# Antibody edits at the surface of a ParE-like toxin

The target is a ParE-like toxin domain from a bacterial type II toxin-antitoxin system. The site is largely helical, with adjoining strands and loops, and mixes charged and hydrophobic side chains.

Target sequence: MRILVTPTFERTVKKLHRQQKTALDEAVRTIASQPAAGETKVGDLAGVQVYKFRMGNLLCLLACRALDENTLKLLMVGPHENFYRDLKRLDG

Starting antibody Fv: VH: QVQLKQSGPGLVAPSQSLSITCTVSGFSLSDYWISWVRQPPGKGLEWLGVIFPRGSTAYNSALKSRLTISKDNSKSQVFLKMNSLQSEDTARYYCASSLSIEYGMQYWGQGTSVTVSA VL: DVLMTQSPLSLPVSLGDQASISCRSSQSVLDYNGNILLEWYLQKPGQSPKLLIYKVSNRASGVPNRFSGSGSGTDFTLKISRVEAEDLGVYYCFQSGQLPPTFGGGTKLEIK

Backbone model:
Amino acid sequence: MRILVTPTFERTVKKLHRQQKTALDEAVRTIASQPAAGETKVGDLAGVQVYKFRMGNLLCLLACRALDENTLKLLMVGPHENFYRDLKRLDG
Amino acid sequence: QVQLKQSGPGLVAPSQSLSITCTVSGFSLSDYWISWVRQPPGKGLEWLGVIFPRGSTAYNSALKSRLTISKDNSKSQVFLKMNSLQSEDTARYYCASSLSIEYGMQYWGQGTSVTVSA
Amino acid sequence: DVLMTQSPLSLPVSLGDQASISCRSSQSVLDYNGNILLEWYLQKPGQSPKLLIYKVSNRASGVPNRFSGSGSGTDFTLKISRVEAEDLGVYYCFQSGQLPPTFGGGTKLEIK
Repeated sequence: MRILVTPTFERTVKKLHRQQKTALDEAVRTIASQPAAGETKVGDLAGVQVYKFRMGNLLCLLACRALDENTLKLLMVGPHENFYRDLKRLDG
Repeated sequence: QVQLKQSGPGLVAPSQSLSITCTVSGFSLSDYWISWVRQPPGKGLEWLGVIFPRGSTAYNSALKSRLTISKDNSKSQVFLKMNSLQSEDTARYYCASSLSIEYGMQYWGQGTSVTVSA
Repeated sequence: DVLMTQSPLSLPVSLGDQASISCRSSQSVLDYNGNILLEWYLQKPGQSPKLLIYKVSNRASGVPNRFSGSGSGTDFTLKISRVEAEDLGVYYCFQSGQLPPTFGGGTKLEIK
């Protein structure tokens, strides 16, 4: 599974502390190995999967899209508040 | 002192299940990743899967349908279960620990030799 | 899957020689954070593998400084500046930047 990222995702990750990156690493490898762990979205976000995980005490969302059987693109990561609004703006 | 001690059966009939326990000491499973790796006789190493500190898992895609990795943090135990064993599953099975993926597999169990015979 | 190709398959040396082992990946082994997740392991006969190098060039705890790792892109090298008897065994490279993580086929370091 090749992992690609958006510029938005990359900028967010660069601001994370080490323990936050560890939680994100776990989430990324989980969804890449087990896509069913995420929730498949419909409508404006058709084809997007969203995975819930905790970063410390904060509930976060990881949005991704399978480009093919072997490629996963990470779209955005962040707290639940305003996440879907911001994701729709990014994806479309 | 960090130790990973493995237990489990050595001989398994075809189409049966394998269960191996990895008991760890000297660190907490809430902090460390535990990976499973196997080595067929006379061959190289093959990565099987990992269980993360928070309990989620990732698996080798070719083996995913047959593998389950789980753990009990309070007992310091990690479990590998593999179903539907065949002769090509004959190997030495290792558990290994890492603080995170970036630091590699720092500590290894002694390995469990598993033979699948008809 | 990322294919990790090691060369040579067997490397005969005299004690005190420098040894150089190559590992080549079929594609990039960068993770999504930009880290090159390339590791080296030594397995002596009858023993479990032991970590030598992580993230291309960082020595694991207790690994002598005669071991050094280097490389970039898809080409990686492990060097032993002066081979000692305890260095003999099979060396594996390993990548975990791409899923699934994969090992190289191994390089046997042996005397003469």

All structures and binding outcomes are computational estimates, and none has been measured. Residues are numbered sequentially along each chain, not by an antibody convention. Each trial is compared with the baseline, the best design up to that point.

## 1. Heavy-chain R54D and light-chain L99I

Together, these edits are predicted to destabilize the complex severely. In the baseline, heavy-chain R54 in CDR-H2 packs against target A23 and forms a salt bridge and a backbone hydrogen bond with target E26. Light-chain L99 in CDR-L3 rests on target R29 and A32 and hydrogen-bonds to M1, backbone to backbone. The variant has no reliable pose. Aspartate may repel target E26, but the two edits cannot be separated here.

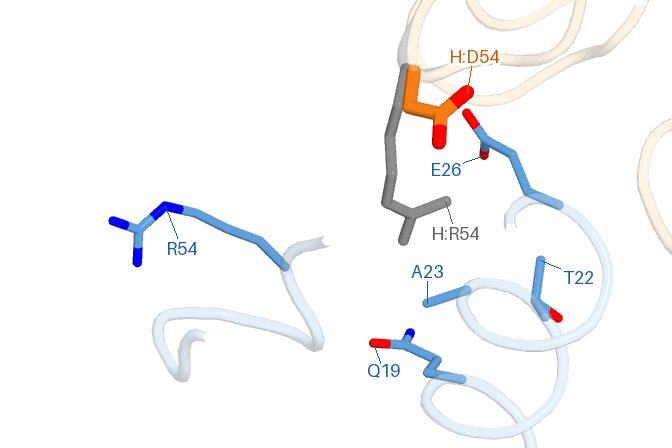
Heavy-chain R54D is overlaid on the baseline pose near target A23 and E26, with the old side chain gray, the new one orange and target residues blue. These views use one predicted model apiece and draw its polar contacts as dashes; some don't hold up in repeat predictions, and the text doesn't count them.

## 2. Heavy-chain R54N

This edit alone is predicted to weaken binding greatly. Asparagine is shorter than arginine and uncharged, so it cannot keep the salt bridge to target E26. Without a dependable pose, however, the cause remains uncertain.

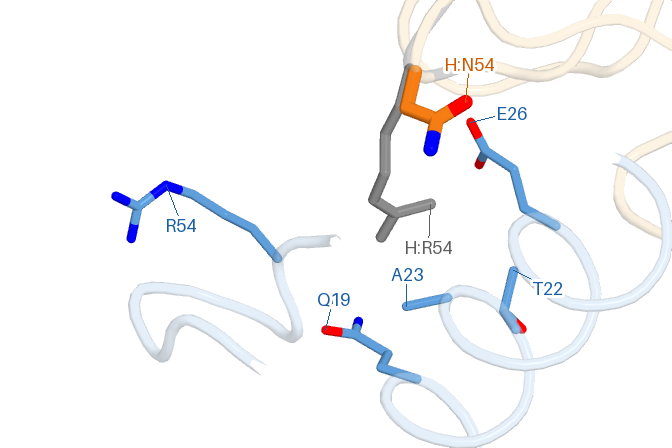
Heavy-chain R54N is overlaid on the baseline pose near target T22, A23 and E26.

## 3. Heavy-chain A58S

The edit is predicted to be tolerated, with no clear gain, and is not retained. This CDR-H2 alanine only grazes target R29, S33 and Q34, and serine grazes just S33. Neighboring heavy-chain Y59 loses its backbone hydrogen bond to target S33 at little apparent cost.

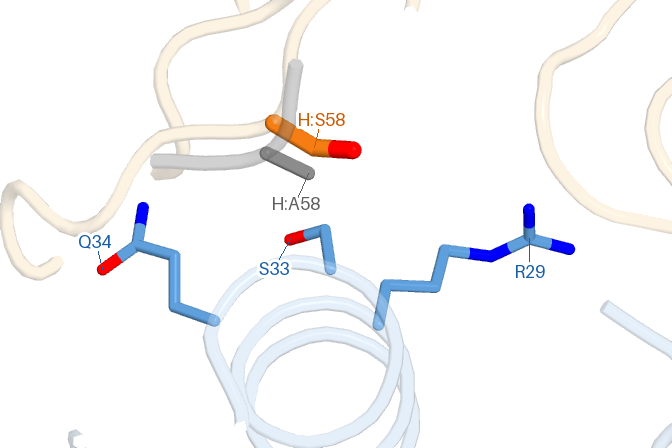
Heavy-chain A58S is shown with target R29, S33 and Q34.

## 4. Heavy-chain R54N and light-chain S96T

The pair is predicted to be highly damaging. Light-chain S96 in CDR-L3 hydrogen-bonds through its backbone to target R29, but the variant's pose is too uncertain to show whether threonine does likewise. Heavy-chain R54N is harmful alone and could account for the result.

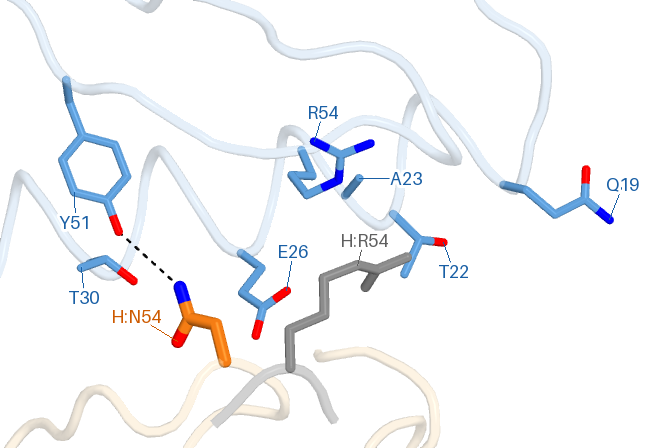
Heavy-chain R54N is shown with target residues including A23, E26 and T30.

## 5. Heavy-chain F52L and Y103R

Weaker binding is predicted for this combination. Heavy-chain F52 in CDR-H2 lies against target E26 and R29, while heavy-chain Y103 in CDR-H3 packs against and hydrogen-bonds to target R18. Leucine gives up the flat ring, and the new arginine may be repelled by target R18. No trustworthy pose is available to test either explanation.

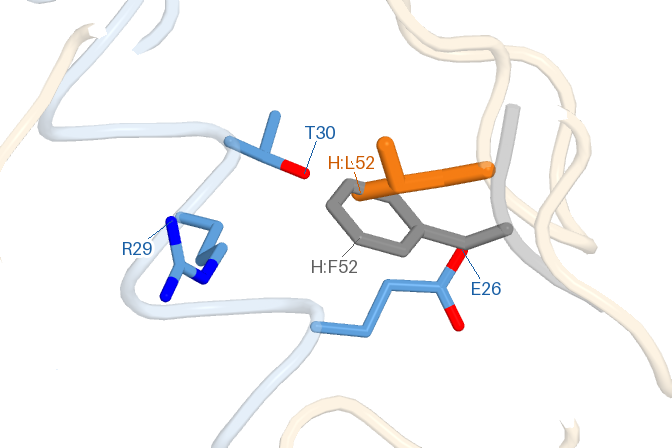
Heavy-chain F52L is shown with target E26, R29 and T30.

## 6. Heavy-chain F52Q and A58S

These edits are predicted to destabilize the complex. Glutamine keeps contact with target E26 and adds hydrogen bonds to its backbone and to T30, but no longer packs against R29. Heavy-chain Y59 and framework K64 also lose their hydrogen bonds to target S33. Since heavy-chain A58S is tolerated alone, F52Q is the likelier cause, suggesting that these polar contacts do not replace aromatic packing.

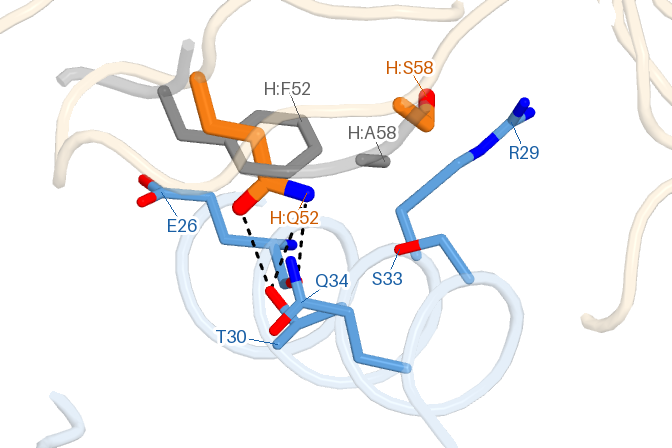
Heavy-chain F52Q and A58S are shown with target E26, R29, T30, S33 and Q34.

## 7. Light-chain Y32A and G97L

Binding is predicted to weaken sharply, and no credible pose emerges. Light-chain Y32 in CDR-L1 sits against hydrophobic target F9, L24, V28 and L74 and hydrogen-bonds to both the side chain and backbone of D25. Alanine is too small and nonpolar to fill this role. Leucine also adds bulk where light-chain G97 skims target R29, so either edit may contribute.

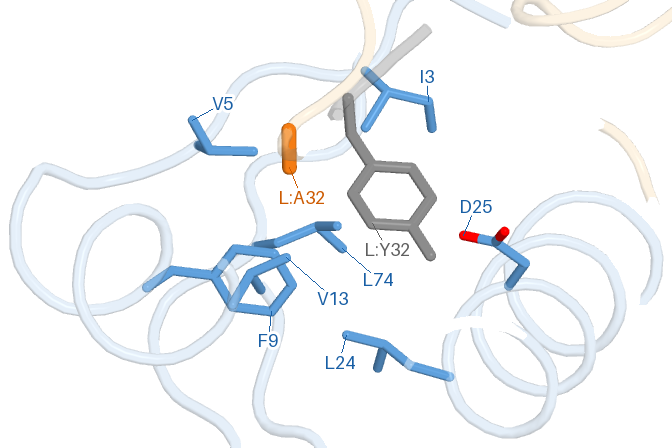
Light-chain Y32A is shown with target residues including F9, L24, D25 and L74.

## 8. Heavy-chain R54S

This edit is predicted to strengthen binding and enters the baseline. Serine hydrogen-bonds to target E26, replacing the arginine's salt bridge and packing, while heavy-chain S56 loses its hydrogen bond to target T30. The salt bridge is therefore dispensable in the model. A compact hydroxyl may fit better here, although the contacts do not explain why asparagine fares so differently.

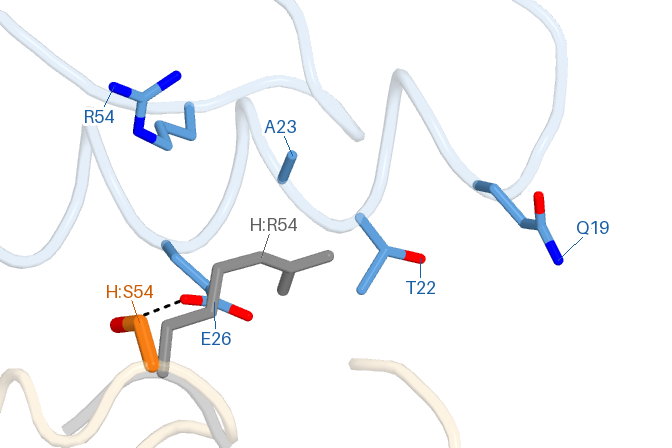
Heavy-chain R54S is shown with target T22, A23 and E26.

## 9. Light-chain S96T and P101L

The combination is predicted to be damaging. Threonine preserves the backbone hydrogen bond to target R29, whereas leucine loses the faint contact that the CDR-L3 proline makes with it. The light chain gains contacts with target V13 and M1, but heavy-chain W33, S56 and T57 lose contacts with target D25, T30 and Q34, respectively. This suggests a shift in the interface that cannot be assigned to one edit.

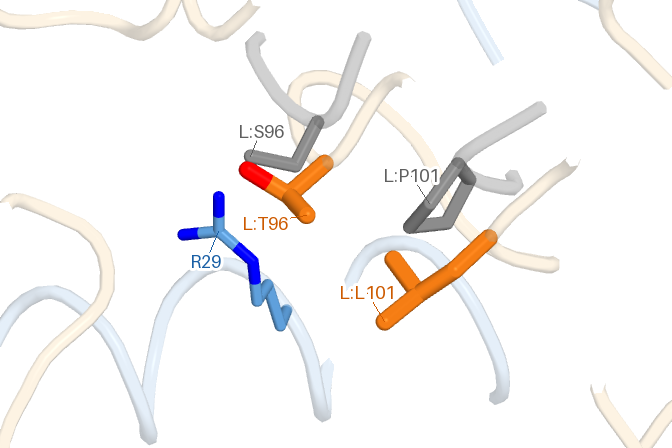
Light-chain S96T and P101L are shown with target R29.

## 10. Light-chain L30K and P101E

These edits are predicted to stabilize the complex, and both are carried forward. Glutamate turns the proline's glancing contact with target R29 into a salt bridge, and light-chain L99 gains packing against target A32 and S33. Neither leucine nor lysine at light-chain position 30 touches the target consistently. The new charge pair is the more plausible source of the gain, though it is not tested alone.

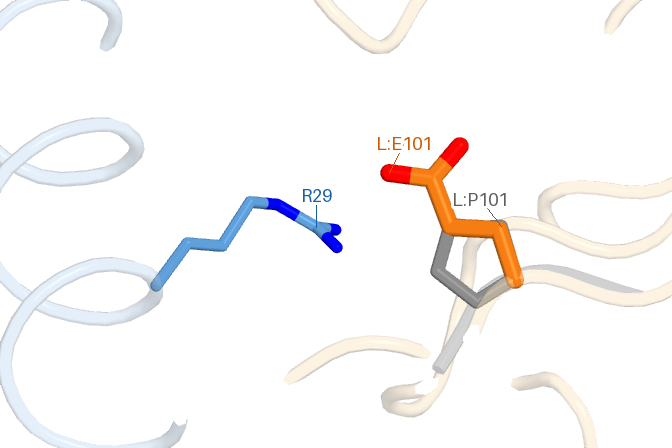
Light-chain P101E is shown with target R29.

## 11. Heavy-chain Y103S and light-chain N33R

The pair is predicted to be strongly advantageous and joins the baseline. In CDR-L1, arginine replaces the asparagine's hydrogen bond to target D25 with a salt bridge and packs against target V13 and K21, despite the lysine's like charge. Heavy-chain Y103 by now only brushes target R18, and serine makes no lasting contact. Heavy-chain W33 gains packing against target E26. The arginine's reach and charge offer the clearest explanation, but its contribution is not isolated.

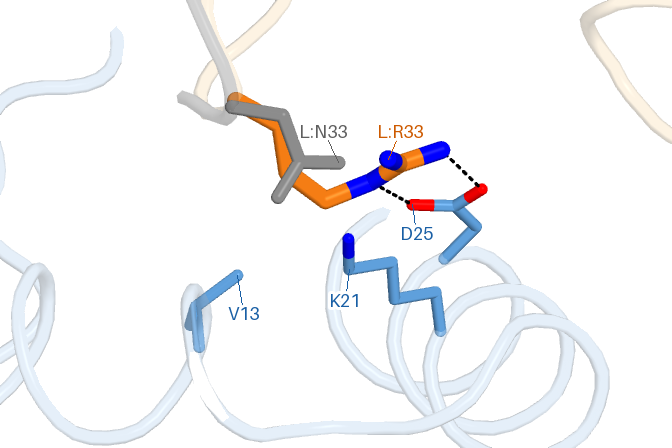
Light-chain N33R is shown with target V13, K21 and D25.

## 12. Heavy-chain F52R and P53I

These edits are predicted to weaken binding. Arginine still packs against target E26 and R29, and isoleucine forms a backbone hydrogen bond to E26, which proline hardly touches. Other CDR-H2 hydrogen bonds rearrange, with gains at target E26 and T30 and losses at Y51 and S33. Positive charge beside target R29, or a loop loosened by removing proline, could be responsible.

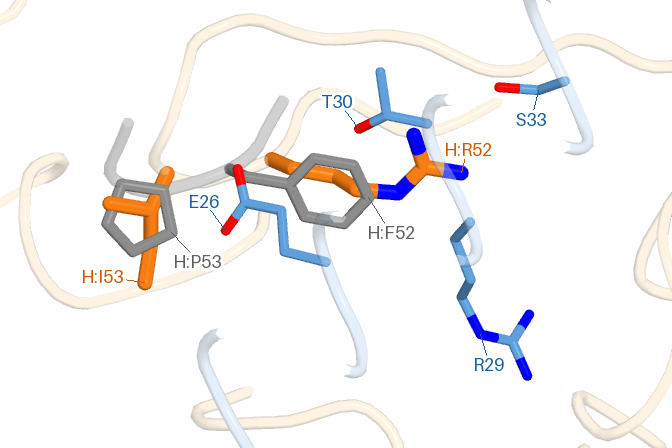
Heavy-chain F52R and P53I are shown with target E26, R29, T30 and S33.

## 13. Heavy-chain I101P and E102D

A less stable complex is predicted for these CDR-H3 edits. Proline packs against target D25 and R29 as isoleucine does, and aspartate, like glutamate, leaves a negative charge near D25. These unchanged contacts do not explain the loss.

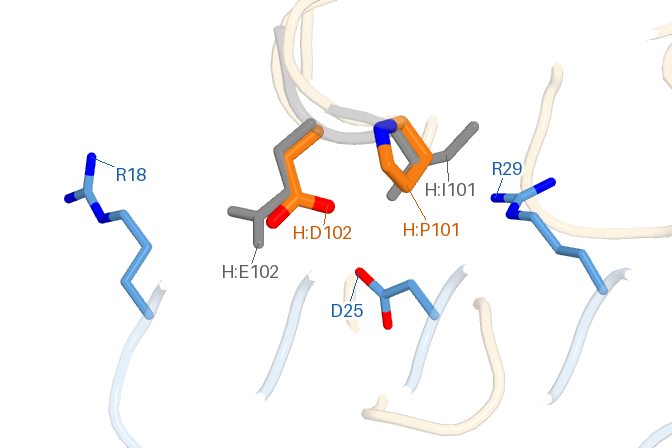
Heavy-chain I101P and E102D are shown with target R18, D25 and R29.

## 14. Light-chain D31R

The edit is predicted to be severely damaging. This is despite replacing a like-charge approach to target D25 with a salt bridge and adding contact between light-chain Y32 and target V5. Light-chain R33 loses its packing against target V13. A second CDR-L1 arginine may disturb the first, though the contacts hardly account for so large a loss.

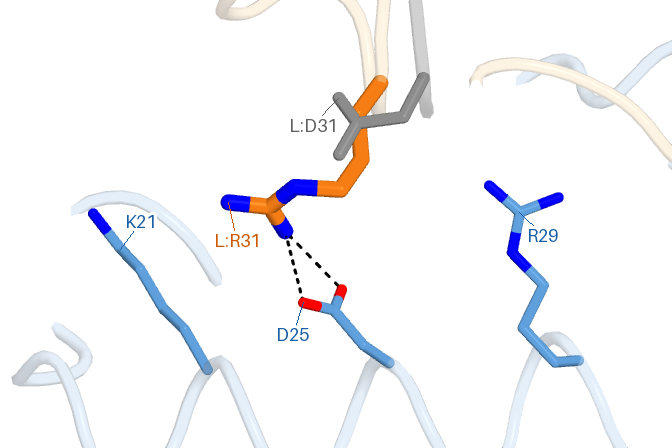
Light-chain D31R is shown with target K21, D25 and R29.

## 15. Heavy-chain S54D

This edit is predicted to destabilize the complex greatly, leaving no reliable pose. It replaces the hydroxyl that hydrogen-bonds to target E26 with a carboxylate. Repulsion between the acids is a reasonable inference and is consistent with trial 1.

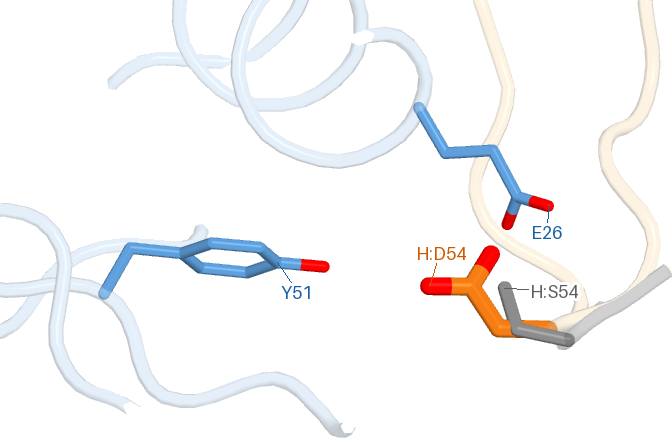
Heavy-chain S54D is overlaid on the baseline pose near target E26 and Y51.

## What the predictions favor

The best design comes from trial 11 and carries heavy-chain R54S and Y103S with light-chain L30K, N33R and P101E. It is predicted to bind much more strongly than the starting antibody, with a confidently modelled interface.

Final design: VH: QVQLKQSGPGLVAPSQSLSITCTVSGFSLSDYWISWVRQPPGKGLEWLGVIFPSGSTAYNSALKSRLTISKDNSKSQVFLKMNSLQSEDTARYYCASSLSIESGMQYWGQGTSVTVSA VL: DVLMTQSPLSLPVSLGDQASISCRSSQSVKDYRGNILLEWYLQKPGQSPKLLIYKVSNRASGVPNRFSGSGSGTDFTLKISRVEAEDLGVYYCFQSGQLPETFGGGTKLEIK

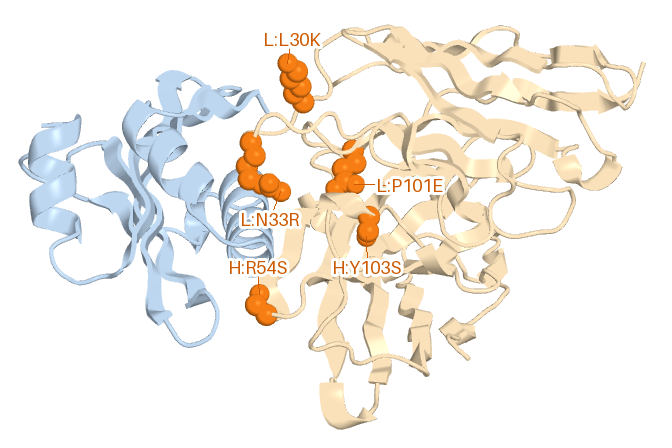
The final complex shows the target in pale blue, the binder in pale orange and side chains that differ from the start as orange spheres.

The interface centers on target D25, E26 and R29 and the adjacent hydrophobic patch. The predictions favor tyrosine at light-chain 32 to cover that patch, arginine at light-chain 33 to pair with target D25, and glutamate at light-chain 101 to pair with target R29. Heavy-chain W33, F52 and I101 and light-chain L99 supply aromatic and aliphatic packing around target R29, while serine at heavy-chain 54 hydrogen-bonds to target E26. Heavy-chain T57, Y59 and K64 add hydrogen bonds at target S33 and Q34.

The predictions disfavor aspartate or asparagine at heavy-chain 54 and arginine at light-chain 31. Replacing heavy-chain F52 or light-chain Y32 also appears unfavorable, although both are tested only alongside other edits. An added salt bridge does not by itself ensure stronger predicted binding to this target.